# Substitutions in a minibinder against a TIGR01244 family phosphatase

The target was a TIGR01244 family phosphatase from Phyllobacteriaceae.

Target sequence: MDIKYIAADVAVCGQISQADIAALRAQGFKSLICNRPDGESADQVDAEDIRSVAVAAGLEFRFIPVSPATGITPDNLQNTIDALEELPRPIFAYCRSGARSANLYQAAVMRGARP

Starting binder sequence: SNEDLNVTKDDVMKAKDKVVSAGNFEKVLAGEIAMAKARVKREGTKASKADLARTQAIYANTMKFRKEYKAELPKLEARNARVVARKKATGEPQ

Here is the predicted structure of the unmutated complex.
Amino acid sequence: MDIKYIAADVAVCGQISQADIAALRAQGFKSLICNRPDGESADQVDAEDIRSVAVAAGLEFRFIPVSPATGITPDNLQNTIDALEELPRPIFAYCRSGARSANLYQAAVMRGARP
Amino acid sequence: SNEDLNVTKDDVMKAKDKVVSAGNFEKVLAGEIAMAKARVKREGTKASKADLARTQAIYANTMKFRKEYKAELPKLEARNARVVARKKATGEPQ
């Protein structure tokens, strides 16, 4: 995993697998956000398969997809604002490369979300 | 040093994602700048002017990032094409 911290307690990354969940917990992450819609790649682990392992490991999980076609929308922006207020920190967010996750975080903070 | 250092299809797809994501984010930032300008006109405070300036700086940086990734993408595509061709010619797995 190529983890990039974008705030003191918020990090982004590209696609992960179920095997990565133990390492994320060991690093102290309390919450995961998946920003990647299912079906972008044939070998992609679906959000629900990540969620089931993450929840079993004691992590909170949010699925807030950002489609490359539509980008940041009022719905995924508001869901991210809510997640940044509600989720236990530190937070780990991922998409294909981490770029959509980082941009959505920045947009949410510009709209008054907790950094 | 070998510029083609096993550039994968996944490396290319990540770079494409960064270009598309930056372009979509520029659209969001354009809307944020319009709202920040309206707030400065309405309020005229140091805080409202600082918010506009910060949003404009993020927009400028995003444009620079997108331009850099757009320039890099065809180089990565060409490198990946050479890796694929080499592996096909040698029987090495893709």

Every structure and outcome here was computed, and none was confirmed by experiment.

## Serine 21 to glycine

Changing serine 21 to glycine in the binder's first helix was expected to hurt badly. Ser21 had rested against target Ala99, with a backbone hydrogen bond to Asn103, but the new design had no reliable placement. Glycine probably gave up packing and loosened the helix. The starting design remained the baseline.

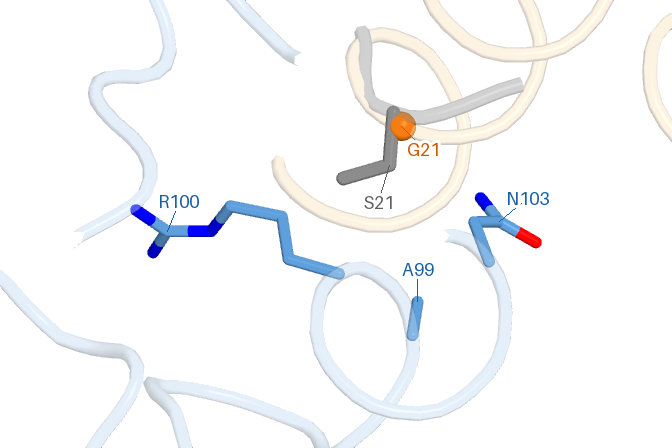
Serine 21 to glycine, overlaid on the baseline pose near Ala99, Arg100 and Asn103, with the old side chain gray, the new residue orange and target residues blue. Here and below, any dashes link polar atoms that lie close in one sampled model; only those that persist from model to model count as bonds in the text.

## Methionine 35 to arginine

With methionine 35 to arginine, the design far outperformed the baseline in silico and replaced it. Met35 had only grazed target Arg111, whereas Arg35 packed against it, and Ile58 on the binder's second helix gained contact with target Met110. The added packing may have helped, but it brought like charges together, so the contacts did not fully explain the gain.

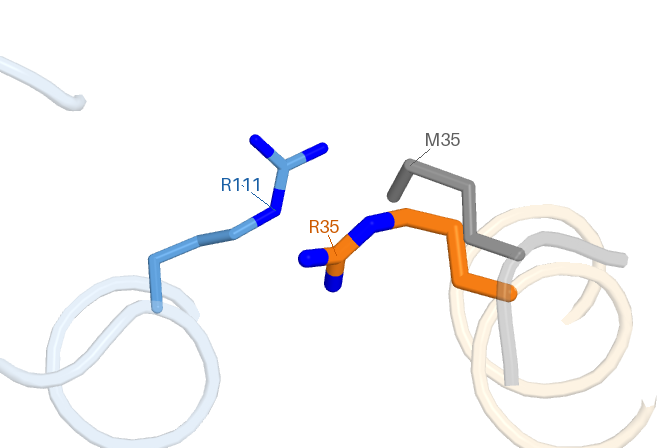
Methionine 35 to arginine, beside target Arg111.

## Asparagine 24 to aspartate and phenylalanine 25 to methionine

Together, asparagine 24 to aspartate and phenylalanine 25 to methionine underperformed by a wide margin in silico. Binder Asn24 had hydrogen-bonded to the backbone of target Pro68; aspartate, lacking the amide donor, only brushed Gly71. Met25 kept the ring's contacts with target Asn103 and Gln106, but exchanged Ile72 for Ala107. Binder Ser21 gained a hydrogen bond to Asn103, while Lys18, Arg35 and Ile58 lost packing. Either substitution could have been responsible.

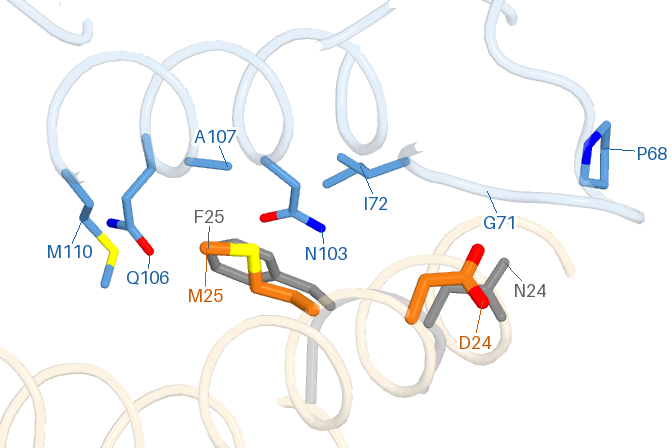
Asparagine 24 to aspartate and phenylalanine 25 to methionine, with target Pro68, Gly71, Ile72 and Asn103.

## Lysine 14 to glutamate and phenylalanine 25 to serine

Pairing lysine 14 to glutamate with phenylalanine 25 to serine was expected to hurt severely. Binder Lys14 had lain against target Arg96 and Ser97, and Phe25 against Ile72, Asn103 and Gln106. The new design could not be placed with confidence. Losing the large ring was a plausible cause, though the charge reversal was not tested separately.

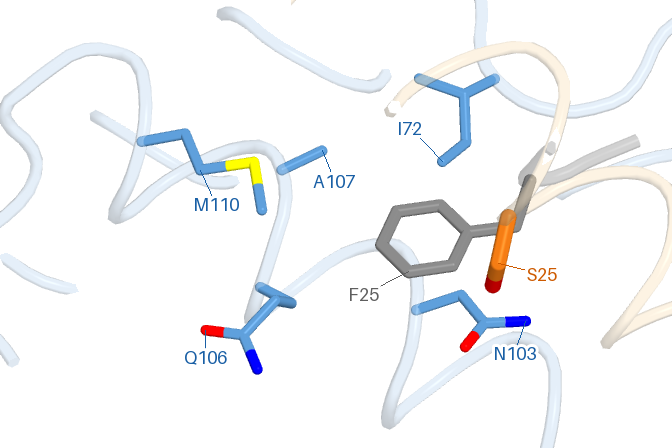
Phenylalanine 25 to serine, overlaid on the baseline pose near target Ile72, Asn103 and Gln106.

## Alanine 15 to leucine and alanine 22 to aspartate

The design carrying alanine 15 to leucine and alanine 22 to aspartate outperformed the baseline in silico, and both substitutions were carried forward. Position 15 had no consistent target contact before or after. Binder Ala22 had scarcely reached target Asn103, whereas Asp22 hydrogen-bonded to it. Binder Asp17 and Ser21 also gained hydrogen bonds to the backbone of target Ser97 and Arg100, respectively, and Lys18 gained packing on Ala99. This richer polar network could explain the gain, although neither substitution was made alone.

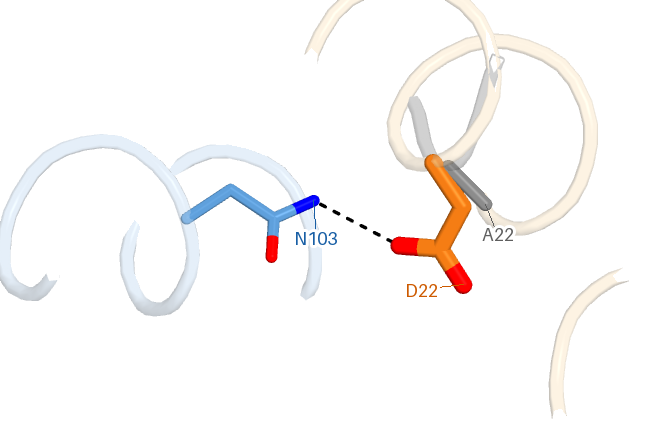
Alanine 22 to aspartate, beside target Asn103.

## Phenylalanine 25 to valine

A large loss in silico followed phenylalanine 25 to valine. The binder's ring had spanned target Ile72, Asn103, Gln106 and Ala107, and with valine no dependable pose emerged. Hydrophobicity alone was apparently insufficient: valine is much shorter and also less suited to a helix.

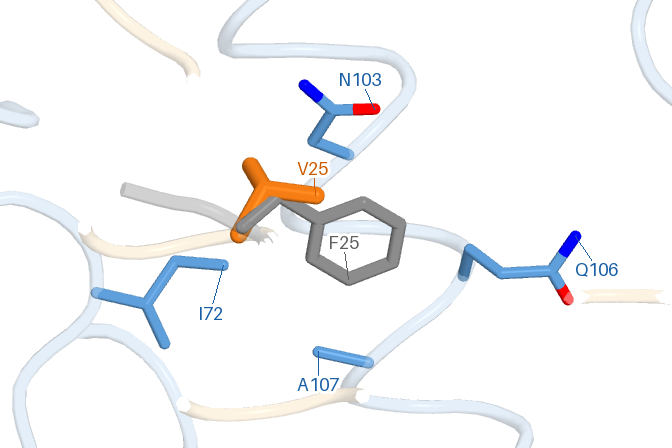
Phenylalanine 25 to valine, overlaid on the baseline pose near target Ile72, Asn103, Gln106 and Ala107.

## Aspartate 22 to valine

Substituting aspartate 22 to valine was expected to hurt greatly. Binder Asp22 had hydrogen-bonded to target Asn103, which a valine side chain cannot do, and the pose became uncertain. Alanine had allowed a pose without that bond, so valine's branched shape may also have mattered.

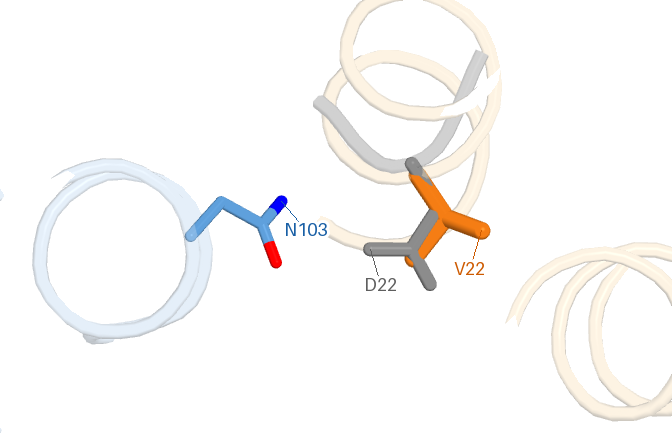
Aspartate 22 to valine, beside target Asn103.

## Aspartate 17 to threonine

Aspartate 17 to threonine underperformed heavily in silico. Binder Asp17 had packed against target Arg96 and Ser97, hydrogen-bonded to the side chain and backbone of Ser97, and formed a salt bridge with Arg100. The threonine design had no trustworthy placement, suggesting that a neutral hydroxyl could not replace the carboxylate.

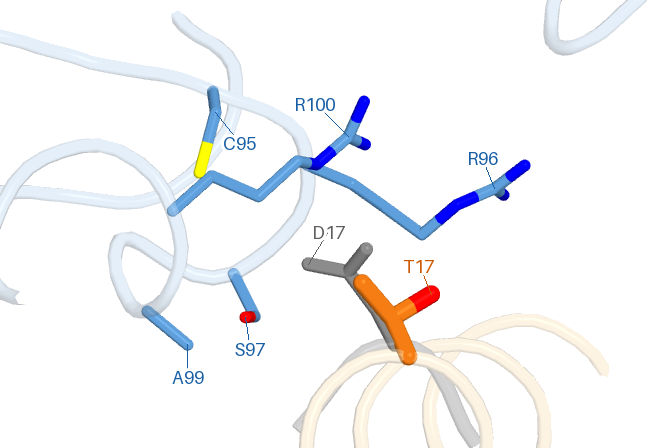
Aspartate 17 to threonine, overlaid on the baseline pose near target Arg96, Ser97 and Arg100.

## Valine 28 to tryptophan

Valine 28 to tryptophan was expected to help, and this design became the baseline. Binder Val28 had touched only target Ile72, while tryptophan also reached Leu77, Ala107, Met110 and Arg111. Its broad ring probably covered a largely hydrophobic patch that valine had left open. Binder Ser21 gained a hydrogen bond to the backbone of target Ala99, while Glu32 and Arg35 lost their packing on Met110 and Arg111, respectively.

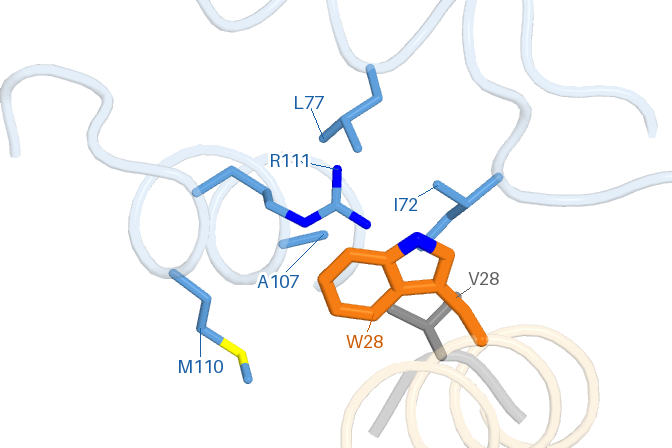
Valine 28 to tryptophan, with target Ile72, Leu77, Ala107, Met110 and Arg111.

## Valine 20 to isoleucine and phenylalanine 25 to valine

Combining valine 20 to isoleucine with phenylalanine 25 to valine underperformed sharply in silico. Binder Ile20 kept valine's contact with target Pro68. Val25 retained Ile72 and Asn103 but lost Gln106 and Ala107, and binder Asp17, Lys18 and Ser21 each lost a contact. Given the earlier result for Val25 alone, the missing ring was the likelier cause.

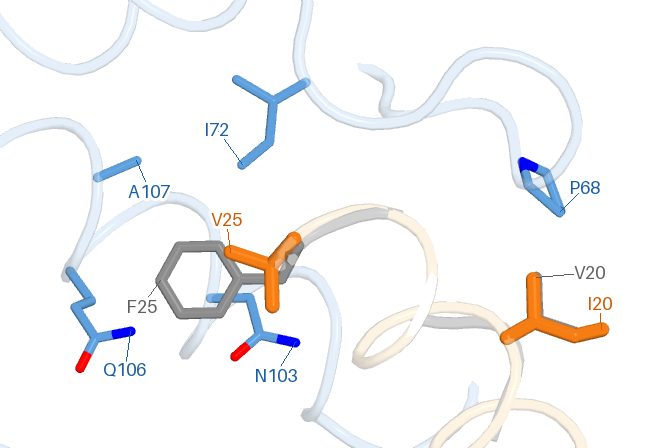
Valine 20 to isoleucine and phenylalanine 25 to valine, with target Pro68, Ile72, Asn103, Gln106 and Ala107.

## Glutamate 32 to glutamine and arginine 35 to tyrosine

Glutamate 32 to glutamine with arginine 35 to tyrosine performed about level with the baseline in silico, and neither was kept. Binder Glu32 had formed a salt bridge with target Arg111, which Gln32 only skimmed. Tyr35 made no lasting contact but removed the positive charge near Arg111. The lost attraction and relieved repulsion may have canceled, or both positions may have mattered little once Trp28 was present.

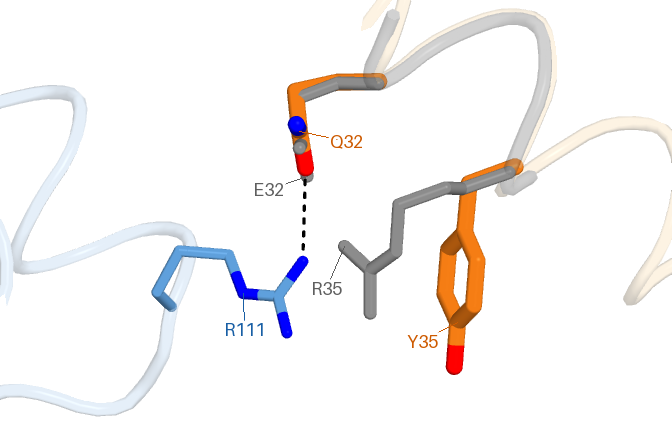
Glutamate 32 to glutamine and arginine 35 to tyrosine, near target Arg111.

## Aspartate 17 to asparagine

Aspartate 17 to asparagine was expected to hurt substantially. The binder's aspartate had engaged target Arg96, Ser97 and Arg100, but asparagine yielded no credible pose. Because the two side chains are nearly the same shape, this pointed to the negative charge and the paired acceptor oxygens as the important features.

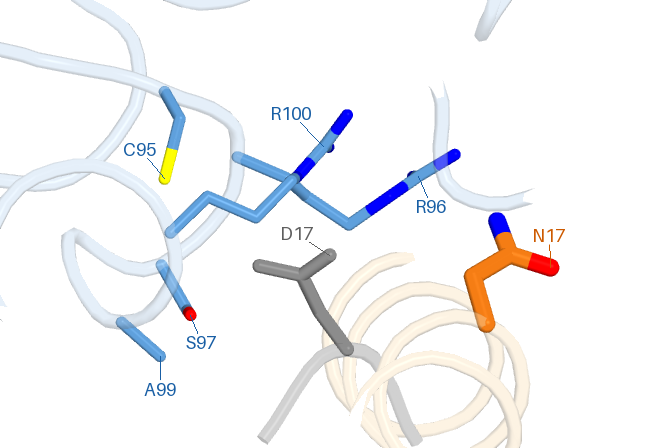
Aspartate 17 to asparagine, overlaid on the baseline pose near target Arg96, Ser97 and Arg100.

## Lysine 18 to alanine and valine 20 to phenylalanine

With lysine 18 to alanine and valine 20 to phenylalanine, the design greatly underperformed in silico. Binder Lys18 had packed against target Ser97 and Ala99, which alanine hardly reached. Phe20 lost valine's contact with target Pro68 despite being larger, and binder Ser21 lost its backbone hydrogen bond to Asn103. Thinner packing probably contributed, but the substitutions could not be judged separately.

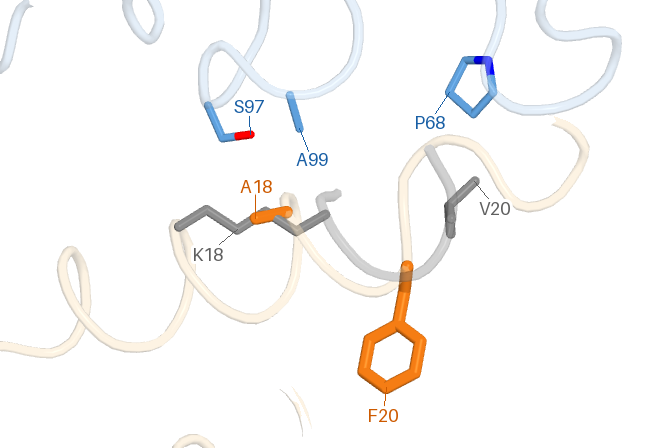
Lysine 18 to alanine and valine 20 to phenylalanine, with target Pro68, Ser97 and Ala99.

## Leucine 29 to methionine

Leucine 29 to methionine was expected to hurt. Both binder side chains packed against target Met110, so the contacts did not account for the difference. Methionine's greater flexibility was one possible cost.

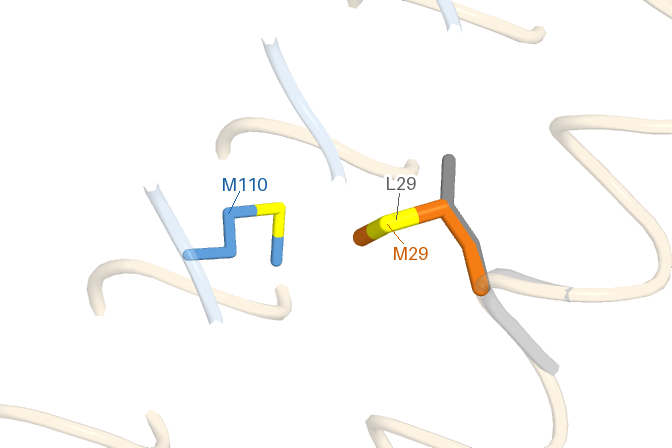
Leucine 29 to methionine, beside target Met110.

## Aspartate 17 to histidine

The aspartate 17 to histidine design fell far short of the baseline in silico and could not be positioned reliably. A bulkier, mostly neutral ring was presumably unable to reproduce the aspartate's hydrogen bonds to target Ser97 and salt bridge with Arg100.

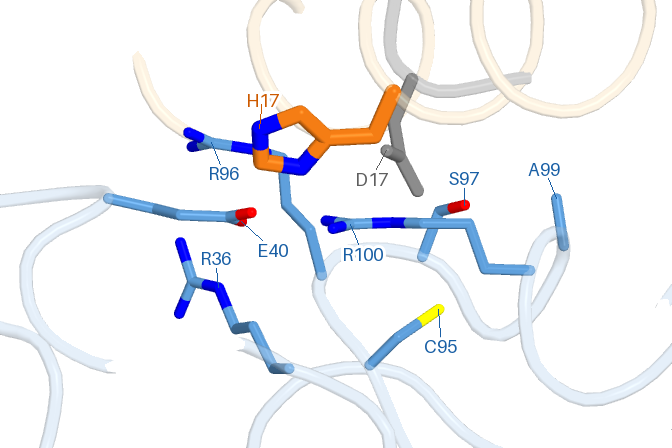
Aspartate 17 to histidine, overlaid on the baseline pose near target Arg96, Ser97 and Arg100.

## Aspartate 17 to glutamine

Aspartate 17 to glutamine was expected to do considerable harm. The binder's network with target Ser97 and Arg100 gave way to an uncertain placement. Glutamine offered hydrogen bonding and extra reach but no negative charge, the likely shortcoming shared by every replacement here.

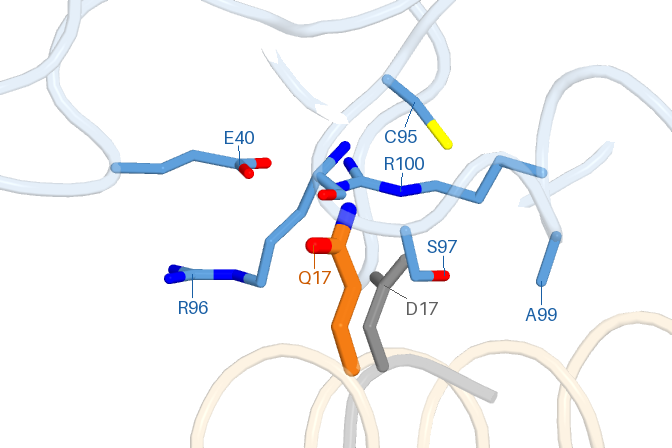
Aspartate 17 to glutamine, overlaid on the baseline pose near target Arg96, Ser97 and Arg100.

## Phenylalanine 25 to tyrosine and glutamate 32 to glutamine

Phenylalanine 25 to tyrosine with glutamate 32 to glutamine underperformed drastically in silico. Binder Phe25 had contacted target Ile72, Asn103, Gln106 and Ala107, and Glu32 had paired with Arg111, but no convincing pose remained. Gln32 had been tolerated alongside Tyr35, so the added hydroxyl at position 25 may have crowded a snug site, although it was never tested alone.

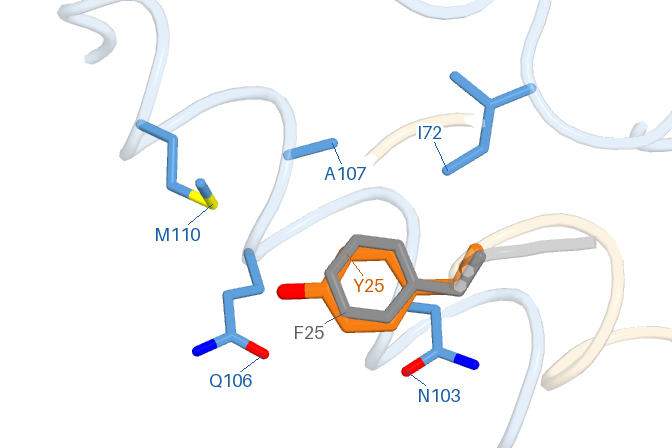
Phenylalanine 25 to tyrosine, overlaid on the baseline pose near target Ile72, Asn103, Gln106 and Ala107.

## What the predictions favored

The best design combined alanine 15 to leucine, alanine 22 to aspartate, valine 28 to tryptophan and methionine 35 to arginine. It far outperformed the starting design in silico and had a confidently predicted interface.

Final binder sequence: SNEDLNVTKDDVMKLKDKVVSDGNFEKWLAGEIARAKARVKREGTKASKADLARTQAIYANTMKFRKEYKAELPKLEARNARVVARKKATGEPQ

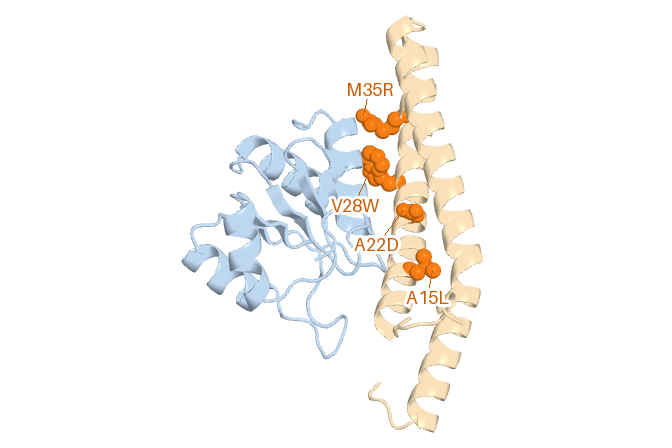
The final complex, with the target pale blue, the binder pale orange and the substituted side chains as orange spheres.

The binder's first helix carried nearly the whole interface. In its polar stretch, the predictions favored aspartate at 17 for target Ser97 and Arg100, serine at 21 against Ala99 and Asn103, and aspartate at 22 to hydrogen-bond with Asn103. In its hydrophobic stretch, they favored phenylalanine at 25 between target Ile72 and Gln106, tryptophan at 28 across Ile72, Leu77, Ala107 and Met110, and leucine at 29 against Met110.

Binder Lys14, Lys18, Val20 and Asn24 appeared worth keeping, though they were changed only in pairs. Positions 32 and 35, near target Arg111, tolerated a joint change once Trp28 was present, despite the earlier large gain from Arg35. The predictions argued against neutral residues at 17, glycine at 21, valine at 22 and methionine at 29, and against every design that gave up Phe25.